The site on the bacterial thiosulfate sulfurtransferase GlpE posed a problem of mixed chemistry. Nonpolar side chains sat among acidic and basic ones across its loops and helices, so a nanobody had to cover greasy surface without leaving the neighboring charges buried and unpaired.

Target sequence: MAKNHSPRFLEIVNSAKSRVPECTVQDVKSRRDKGEEFILIDVREDKEFNKGRIPGAIHLGKGIIERDVEQLVPDTSTLLILYCGGGFRSALAADNLQTMGYTNVISMDGGFSGWKSADYEIETE

Starting nanobody (VHH) sequence: QLQLVESGGGLVQAGGSMRLSCAASRNIDDDIVGWHRQAPGKQRELVAKIFRDYPNFADSVKGRFTISRDNTKNTVYLQMNSLKVEDTAVYYCAAVPRGSADFYWGQGTQVTVSS

A model of the two together, with the target as the first chain:
Amino acid sequence: MAKNHSPRFLEIVNSAKSRVPECTVQDVKSRRDKGEEFILIDVREDKEFNKGRIPGAIHLGKGIIERDVEQLVPDTSTLLILYCGGGFRSALAADNLQTMGYTNVISMDGGFSGWKSADYEIETE
Amino acid sequence: QLQLVESGGGLVQAGGSMRLSCAASRNIDDDIVGWHRQAPGKQRELVAKIFRDYPNFADSVKGRFTISRDNTKNTVYLQMNSLKVEDTAVYYCAAVPRGSADFYWGQGTQVTVSS
């Protein structure tokens, strides 16, 4: 269930979602279980990430990801799966990374909330 | 340059099914291909999209619609089941090359669901 978001925020999110690929939390779980290679990026705030995250996720907050992603992932063809709390912030981030030339960026719909609701493993420490 | 041609629209009774096709003039394996709809008096909305084997759907159609592709025919399909009167709209196929802000649109196909 998405949070109750303001109409103007939903407008830009829905616009971004029309331009970015999305996957489900089940897709990500399946890929992990099969040992498929991809980089999972948590774009939530420091405080959210520190409380709990998807195992193996790299933290690169929504506010800085455009500035810092190239240092971390210089190969723009690398498969990147971005997630946030519900899949909204990550859609905005994915849209910007595509503009920067990243050709294999996917936003996980449902986000960390969906992951927890599915009772999938989380990492707290 | 990319051209998209929709087909499969028409009249269907509520509860029925219909399949739309979107044929592309070039390979679209790495494009994001989606279906948008515009009901009378409403804004165009994204209904479903697919990138490679990653489909995604608007909440209003989850569980009723599926989307698939045939890479050998450069074609994307929207299977619409359990149709409701509120699904009545012109359905447009759209493709977005990755990293682009440019949409390529089909001319649309009318879907009318009668009660």

Every structure and binding outcome here was a computed prediction, and none was measured. Residues are numbered sequentially along each chain, not by an antibody scheme. Each candidate was compared with the parent sequence, meaning the best design up to that point.

## Candidate 1: F51L

The binder's Phe51, in CDR2, rested against the target's Pro21 and Ile106. Variant F51L was predicted to be strongly affinity-lowering. No reliable pose emerged, so its contacts could not be read, but leucine may have been too small to replace the ring between those nonpolar partners. Phe51 stayed.

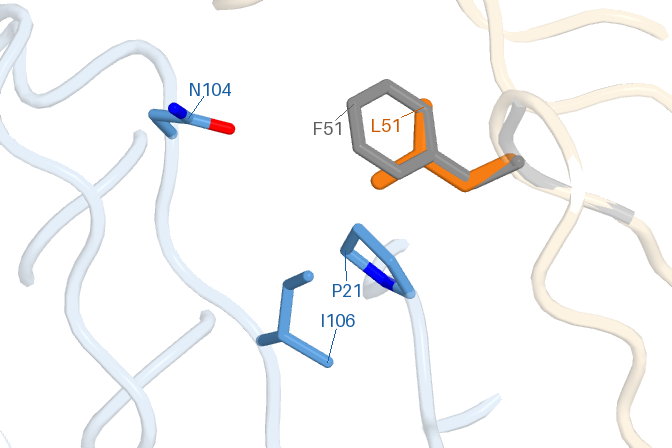
F51L laid onto the parent's pose, with the old side chain in gray, the new one in orange, and the target's Pro21, Asn104 and Ile106 in blue. In every panel, a dashed line is a polar contact in that particular model; only those that persist from model to model count as bonds in the text.

## Candidate 2: A101R

In the binder's CDR3, Ala101 only grazed the target's Arg19. A101R amounted to a large upgrade to predicted binding. The arginine formed a salt bridge with the target's Asp95 and lay against Arg19. Reaching the acid and adding contact surface probably outweighed the repulsion between the neighboring positive charges. This candidate became the parent sequence.

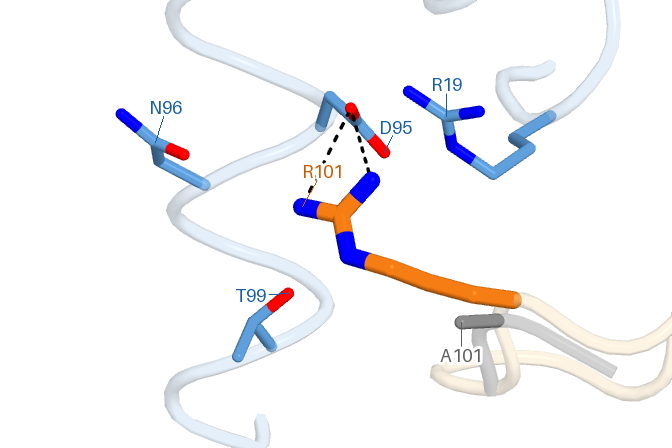
A101R beside the target's Arg19, Asp95, Asn96 and Thr99.

## Candidate 3: F51G

F51G removed the side chain of the binder's Phe51, which in this parent contacted the target's Pro21. The change was predicted to be highly detrimental to binding and was dropped. Glycine made no lasting contact, and the binder's Ile32 also came away from the target's Arg19 and Val20. Together with the leucine result, this suggested that the ring's bulk helped seat the surrounding interface.

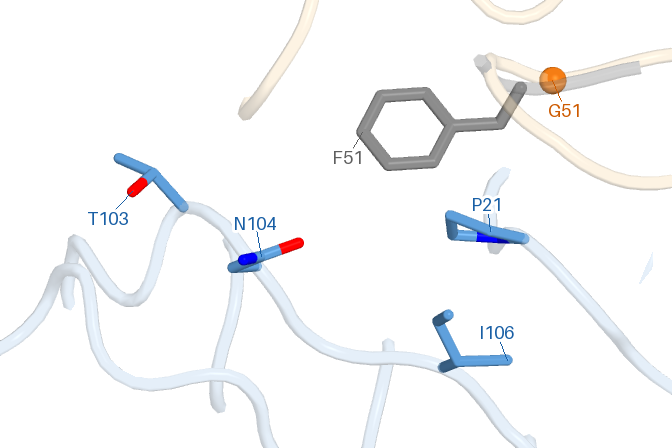
F51G near the target's Pro21, Thr103, Asn104 and Ile106.

## Candidate 4: Y54S

The binder's Tyr54, in CDR2, lay across the target's Cys23, Arg31 and Ile106. Y54S left the modeled hold on the target much looser, so tyrosine stayed. Serine merely brushed the target's Glu22 and Asp27, and the salt bridge from the binder's Asp53 to Arg31 disappeared. A hydroxyl on a short side chain apparently could not replace the broad face of the ring.

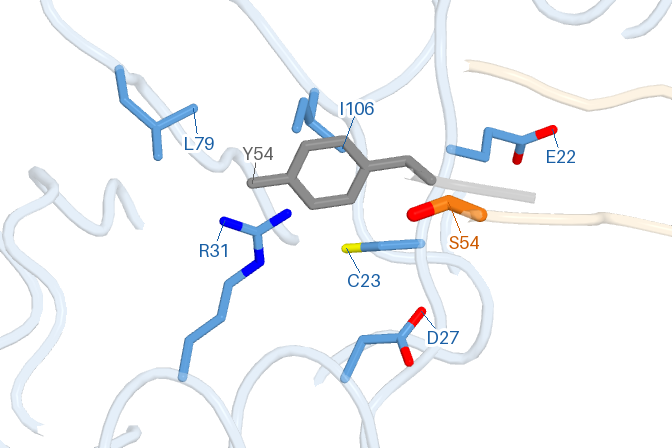
Y54S among the target's Glu22, Cys23, Asp27, Arg31 and Ile106.

## Candidate 5: N56L

The binder's Asn56, also in CDR2, touched the target's Glu22 and hydrogen-bonded to its Asp109. N56L came out as affinity-lowering in the prediction and was not kept. Leucine contacted both acids and the target's Cys23 but could not make the hydrogen bond. Elsewhere, the binder's Asp53 gained a backbone hydrogen bond with the target's Arg31, while the binder's Arg101 lost its bridge to Asp95. Placing hydrocarbon against carboxylates was a likely part of the cost.

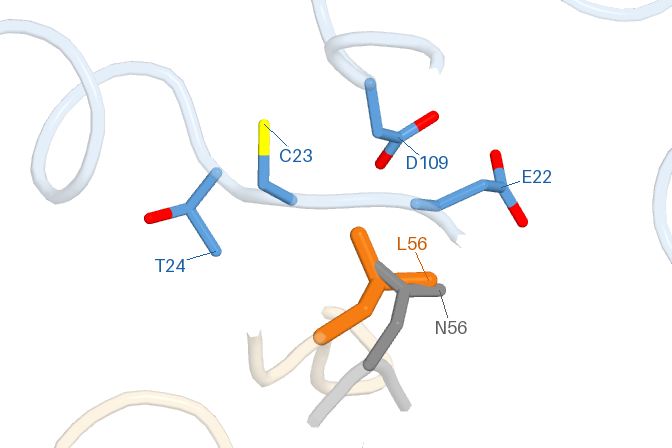
N56L with the target's Glu22, Cys23, Thr24 and Asp109.

## Candidate 6: R101N

The binder's Arg101 lay against the target's Arg19 and paired with its Asp95. R101N represented a severe downgrade to computed binding. Asparagine made only glancing contact with Arg19, much as alanine had. Relief from the like charge apparently did not repay the lost reach and salt bridge, and arginine was retained.

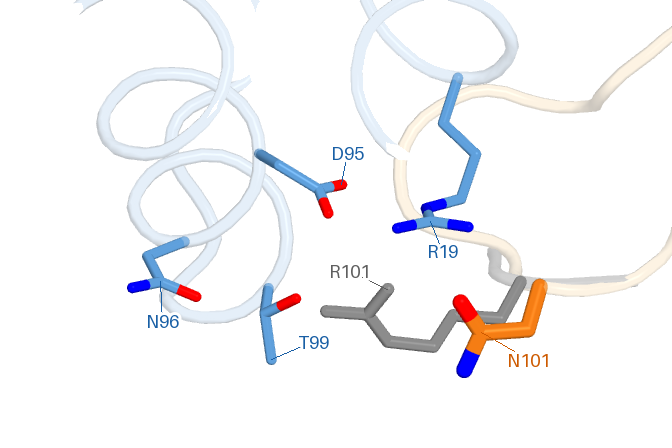
R101N near the target's Arg19, Asp95, Asn96 and Thr99.

## Candidate 7: V96L

Val96, in the binder's CDR3, sat against the target's Arg19. V96L was expected to benefit binding relative to the parent sequence, and it was carried forward alongside A101R. Leucine touched the same residue. The binder's Asp53 gained a backbone hydrogen bond with the target's Arg31, while the binder's Ile32 and Arg98 lost contact with the target's Arg19 and Thr103, respectively. The longer side chain may have fitted Arg19 better, but these mixed shifts did not clearly explain the gain.

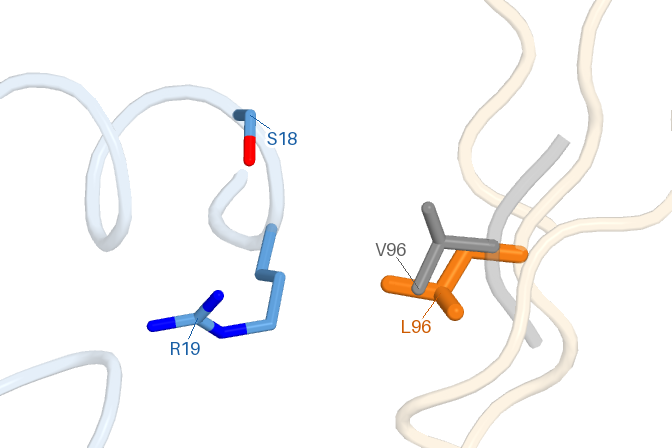
V96L beside the target's Ser18 and Arg19.

## Candidate 8: F103E

The binder's Phe103, in CDR3, covered the target's Ser18 and Arg19. With F103E, the predicted grip became far looser, and the change was discarded. Glutamate found no stable partner despite the nearby arginine. The binder's Arg98 regained contact with the target's Thr103 but lost a hydrogen bond to the target's Gln98. This position seemed to favor nonpolar bulk over a complementary charge.

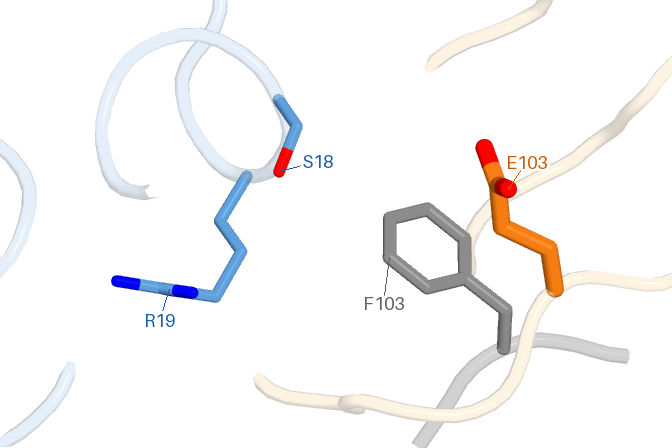
F103E beside the target's Ser18 and Arg19.

## Candidate 9: I32T

In CDR1, the binder's Ile32 nestled against the target's Val20 and Pro21. The prediction classed I32T as sharply affinity-lowering, so the parent sequence stood. Threonine hardly reached Pro21, and the binder's Arg98 again traded its bond to the target's Gln98 for contact with Thr103. Threonine keeps isoleucine's branching but is smaller and polar, which probably suited this hydrophobic patch poorly.

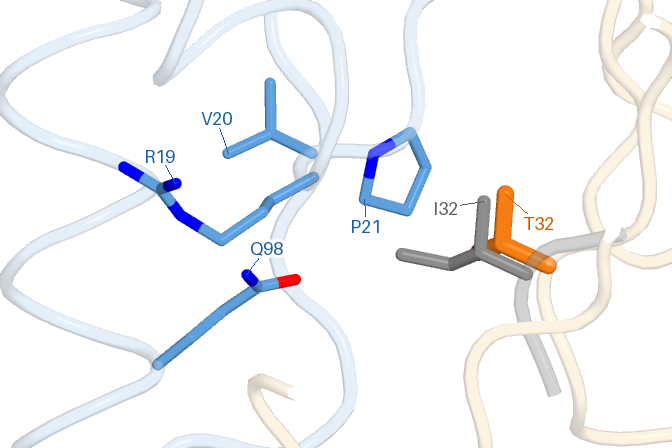
I32T with the target's Arg19, Val20, Pro21 and Gln98.

## Candidate 10: Y54S

Y54S came up again, now in the parent carrying Leu96, where the binder's Tyr54 still covered the target's Cys23, Arg31 and Ile106. It was a downgrade to predicted binding, though less severe than before, and was not kept. This time serine hydrogen-bonded to Arg31. However, the binder's Asp53 lost both its salt bridge and its backbone hydrogen bond with Arg31, and the binder's Phe51 parted from Ile106. Both serine candidates suggested that the ring also supported its neighbors' contacts.

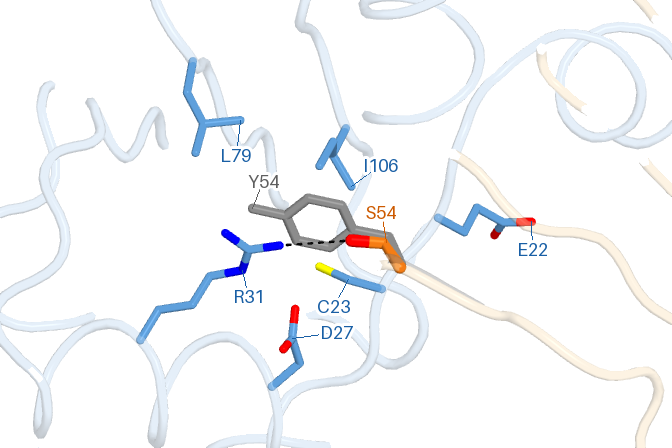
Y54S among the target's Cys23, Asp27, Arg31, Leu79 and Ile106.

## Candidate 11: F103S

F103S put a small polar residue where the binder's Phe103 had leaned on the target's Ser18 and Arg19. It was computed to be very harmful to binding and was set aside. Serine held no steady contact, and although the binder's Asn56 settled against the target's Asp109, the binder's Arg101 lost its bridge to Asp95. Because neutral serine fared like glutamate, loss of hydrophobic bulk was the likelier common cause.

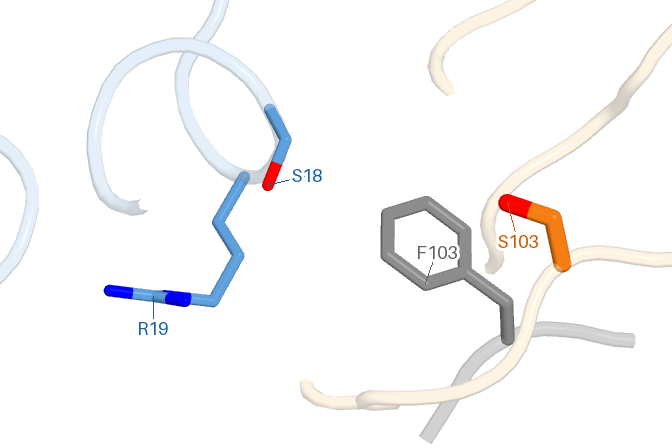
F103S near the target's Ser18 and Arg19.

## Candidate 12: I32L

I32L swapped the binder's Ile32, which touched the target's Val20 and Pro21, for its isomer. The modeled hold on the target became tighter. Leucine kept both contacts and added the target's Arg19, while the binder's Arg98 regained the target's Thr103. Moving the branch point outward probably let the same nonpolar volume fit the surface better. The parent sequence now carried I32L/V96L/A101R.

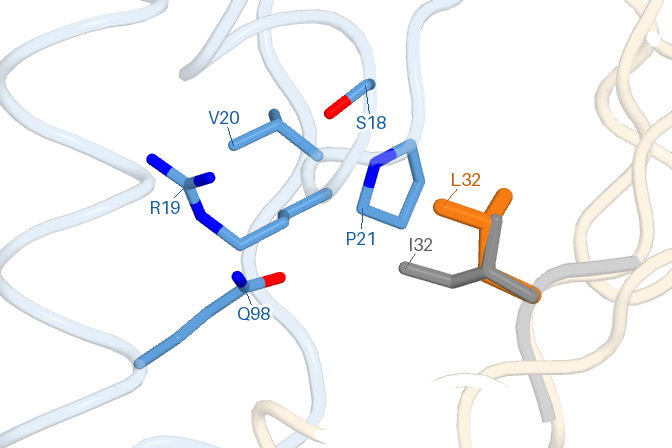
I32L with the target's Ser18, Arg19, Val20 and Pro21.

## Candidate 13: N56K

N56K introduced a positive charge where the binder's Asn56 had touched the target's Glu22 and hydrogen-bonded to its Asp109. The variant was predicted to lower affinity greatly, and asparagine stayed. Lysine formed salt bridges with both acids but came close to the target's Lys17. The binder's framework Lys62 lost its own bridge to Asp109, and the binder's Tyr54 lost a hydrogen bond to the target's Arg31. The new charge likely competed with existing pairings while adding repulsion.

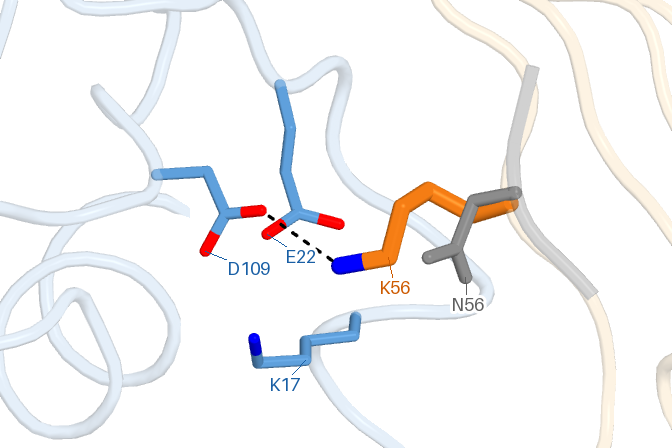
N56K, with the parent laid onto the new pose, near the target's Lys17, Glu22 and Asp109.

## Candidate 14: L32H

The binder's Leu32 spanned the target's Arg19, Val20 and Pro21. L32H was a major downgrade to modeled binding and was dropped. The pose was too uncertain to assign contacts. A rigid, polar ring plausibly mismatched the nonpolar patch, in line with the threonine result.

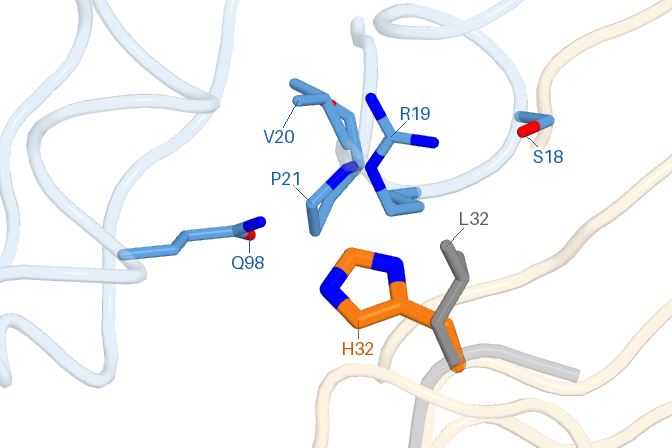
L32H laid onto the parent's pose, beside the target's Ser18, Arg19, Val20 and Pro21.

## Candidate 15: F103L

In this parent, the binder's Phe103 rested on the target's Arg19. F103L was predicted to be roughly neutral for binding, and the parent sequence kept phenylalanine. Leucine only skimmed the target's Ser18, so the contacts did not explain the tolerance. Compared with glutamate and serine, which were tried in an earlier parent, it suggested that hydrophobic character mattered more than aromaticity.

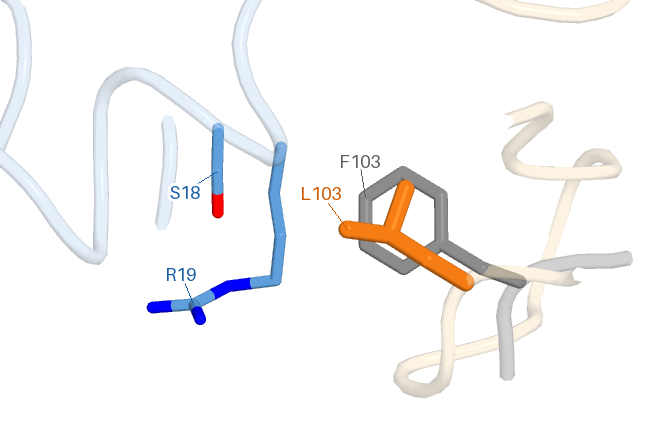
F103L beside the target's Ser18 and Arg19.

## Candidate 16: R98K

The binder's Arg98, in CDR3, hydrogen-bonded to the target's Gln98 and lay against the target's Thr103. R98K left the computed hold about as it was and was not adopted. Lysine kept the Thr103 contact without the hydrogen bond, which implied that the bond added little while a long, basic side chain remained.

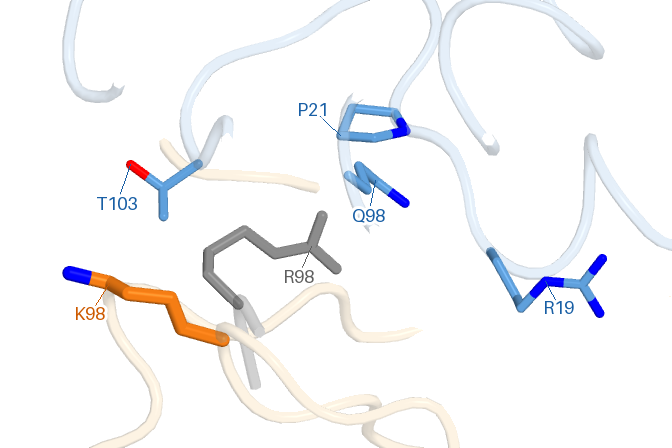
R98K among the target's Arg19, Pro21, Gln98 and Thr103.

## Candidate 17: R101Q

The binder's Arg101 now touched the target's Thr99 as well as Arg19, and still bridged to Asp95. R101Q was computed to be affinity-lowering, so arginine stayed. Glutamine made no persistent contact. Like alanine and asparagine, it probably lacked the length and charge needed to engage Asp95.

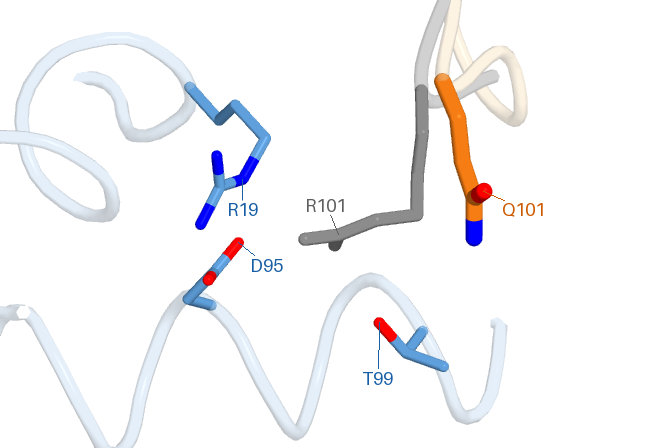
R101Q near the target's Arg19, Asp95 and Thr99.

## The best design and what the predictions favored

The best design in the series was I32L/V96L/A101R, which had a confidently modeled interface and was predicted to bind far better than the start.

Its sequence: QLQLVESGGGLVQAGGSMRLSCAASRNIDDDLVGWHRQAPGKQRELVAKIFRDYPNFADSVKGRFTISRDNTKNTVYLQMNSLKVEDTAVYYCAALPRGSRDFYWGQGTQVTVSS

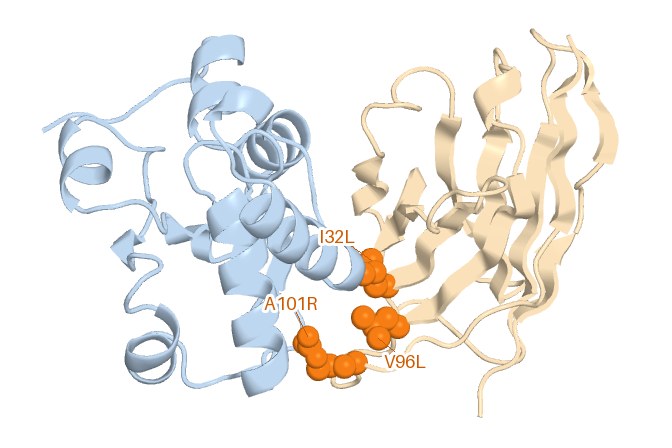
The whole final complex, with the target in pale blue, the binder in pale orange and the I32L/V96L/A101R side chains as orange spheres.

The predictions favored nonpolar cover over the target's Arg19, Val20 and Pro21. On the binder, that meant leucine at positions 32 and 96 and a sizable hydrophobe, phenylalanine or leucine, at 103. In CDR2 they favored the rings of Phe51, against the target's Pro21 and Ile106, and Tyr54, against its Cys23, Arg31 and Ile106.

Among the binder's polar positions, they favored arginine at 101 to reach the target's Asp95 and neutral asparagine at 56 to bond with its Asp109, while 98 accepted arginine or lysine. The binder's Lys49, Arg52, Asp53 and Lys62 made polar contacts with the target's Glu22, Asn104, Arg31 and Asp109, respectively, but were never varied, so their importance remained untested.

The changes to avoid in the binder, by these predictions, were shrinking the rings at 51 or 54, putting polar side chains at 32 or 103, using a shorter neutral residue at 101, and placing either a hydrophobe or an extra positive charge at 56.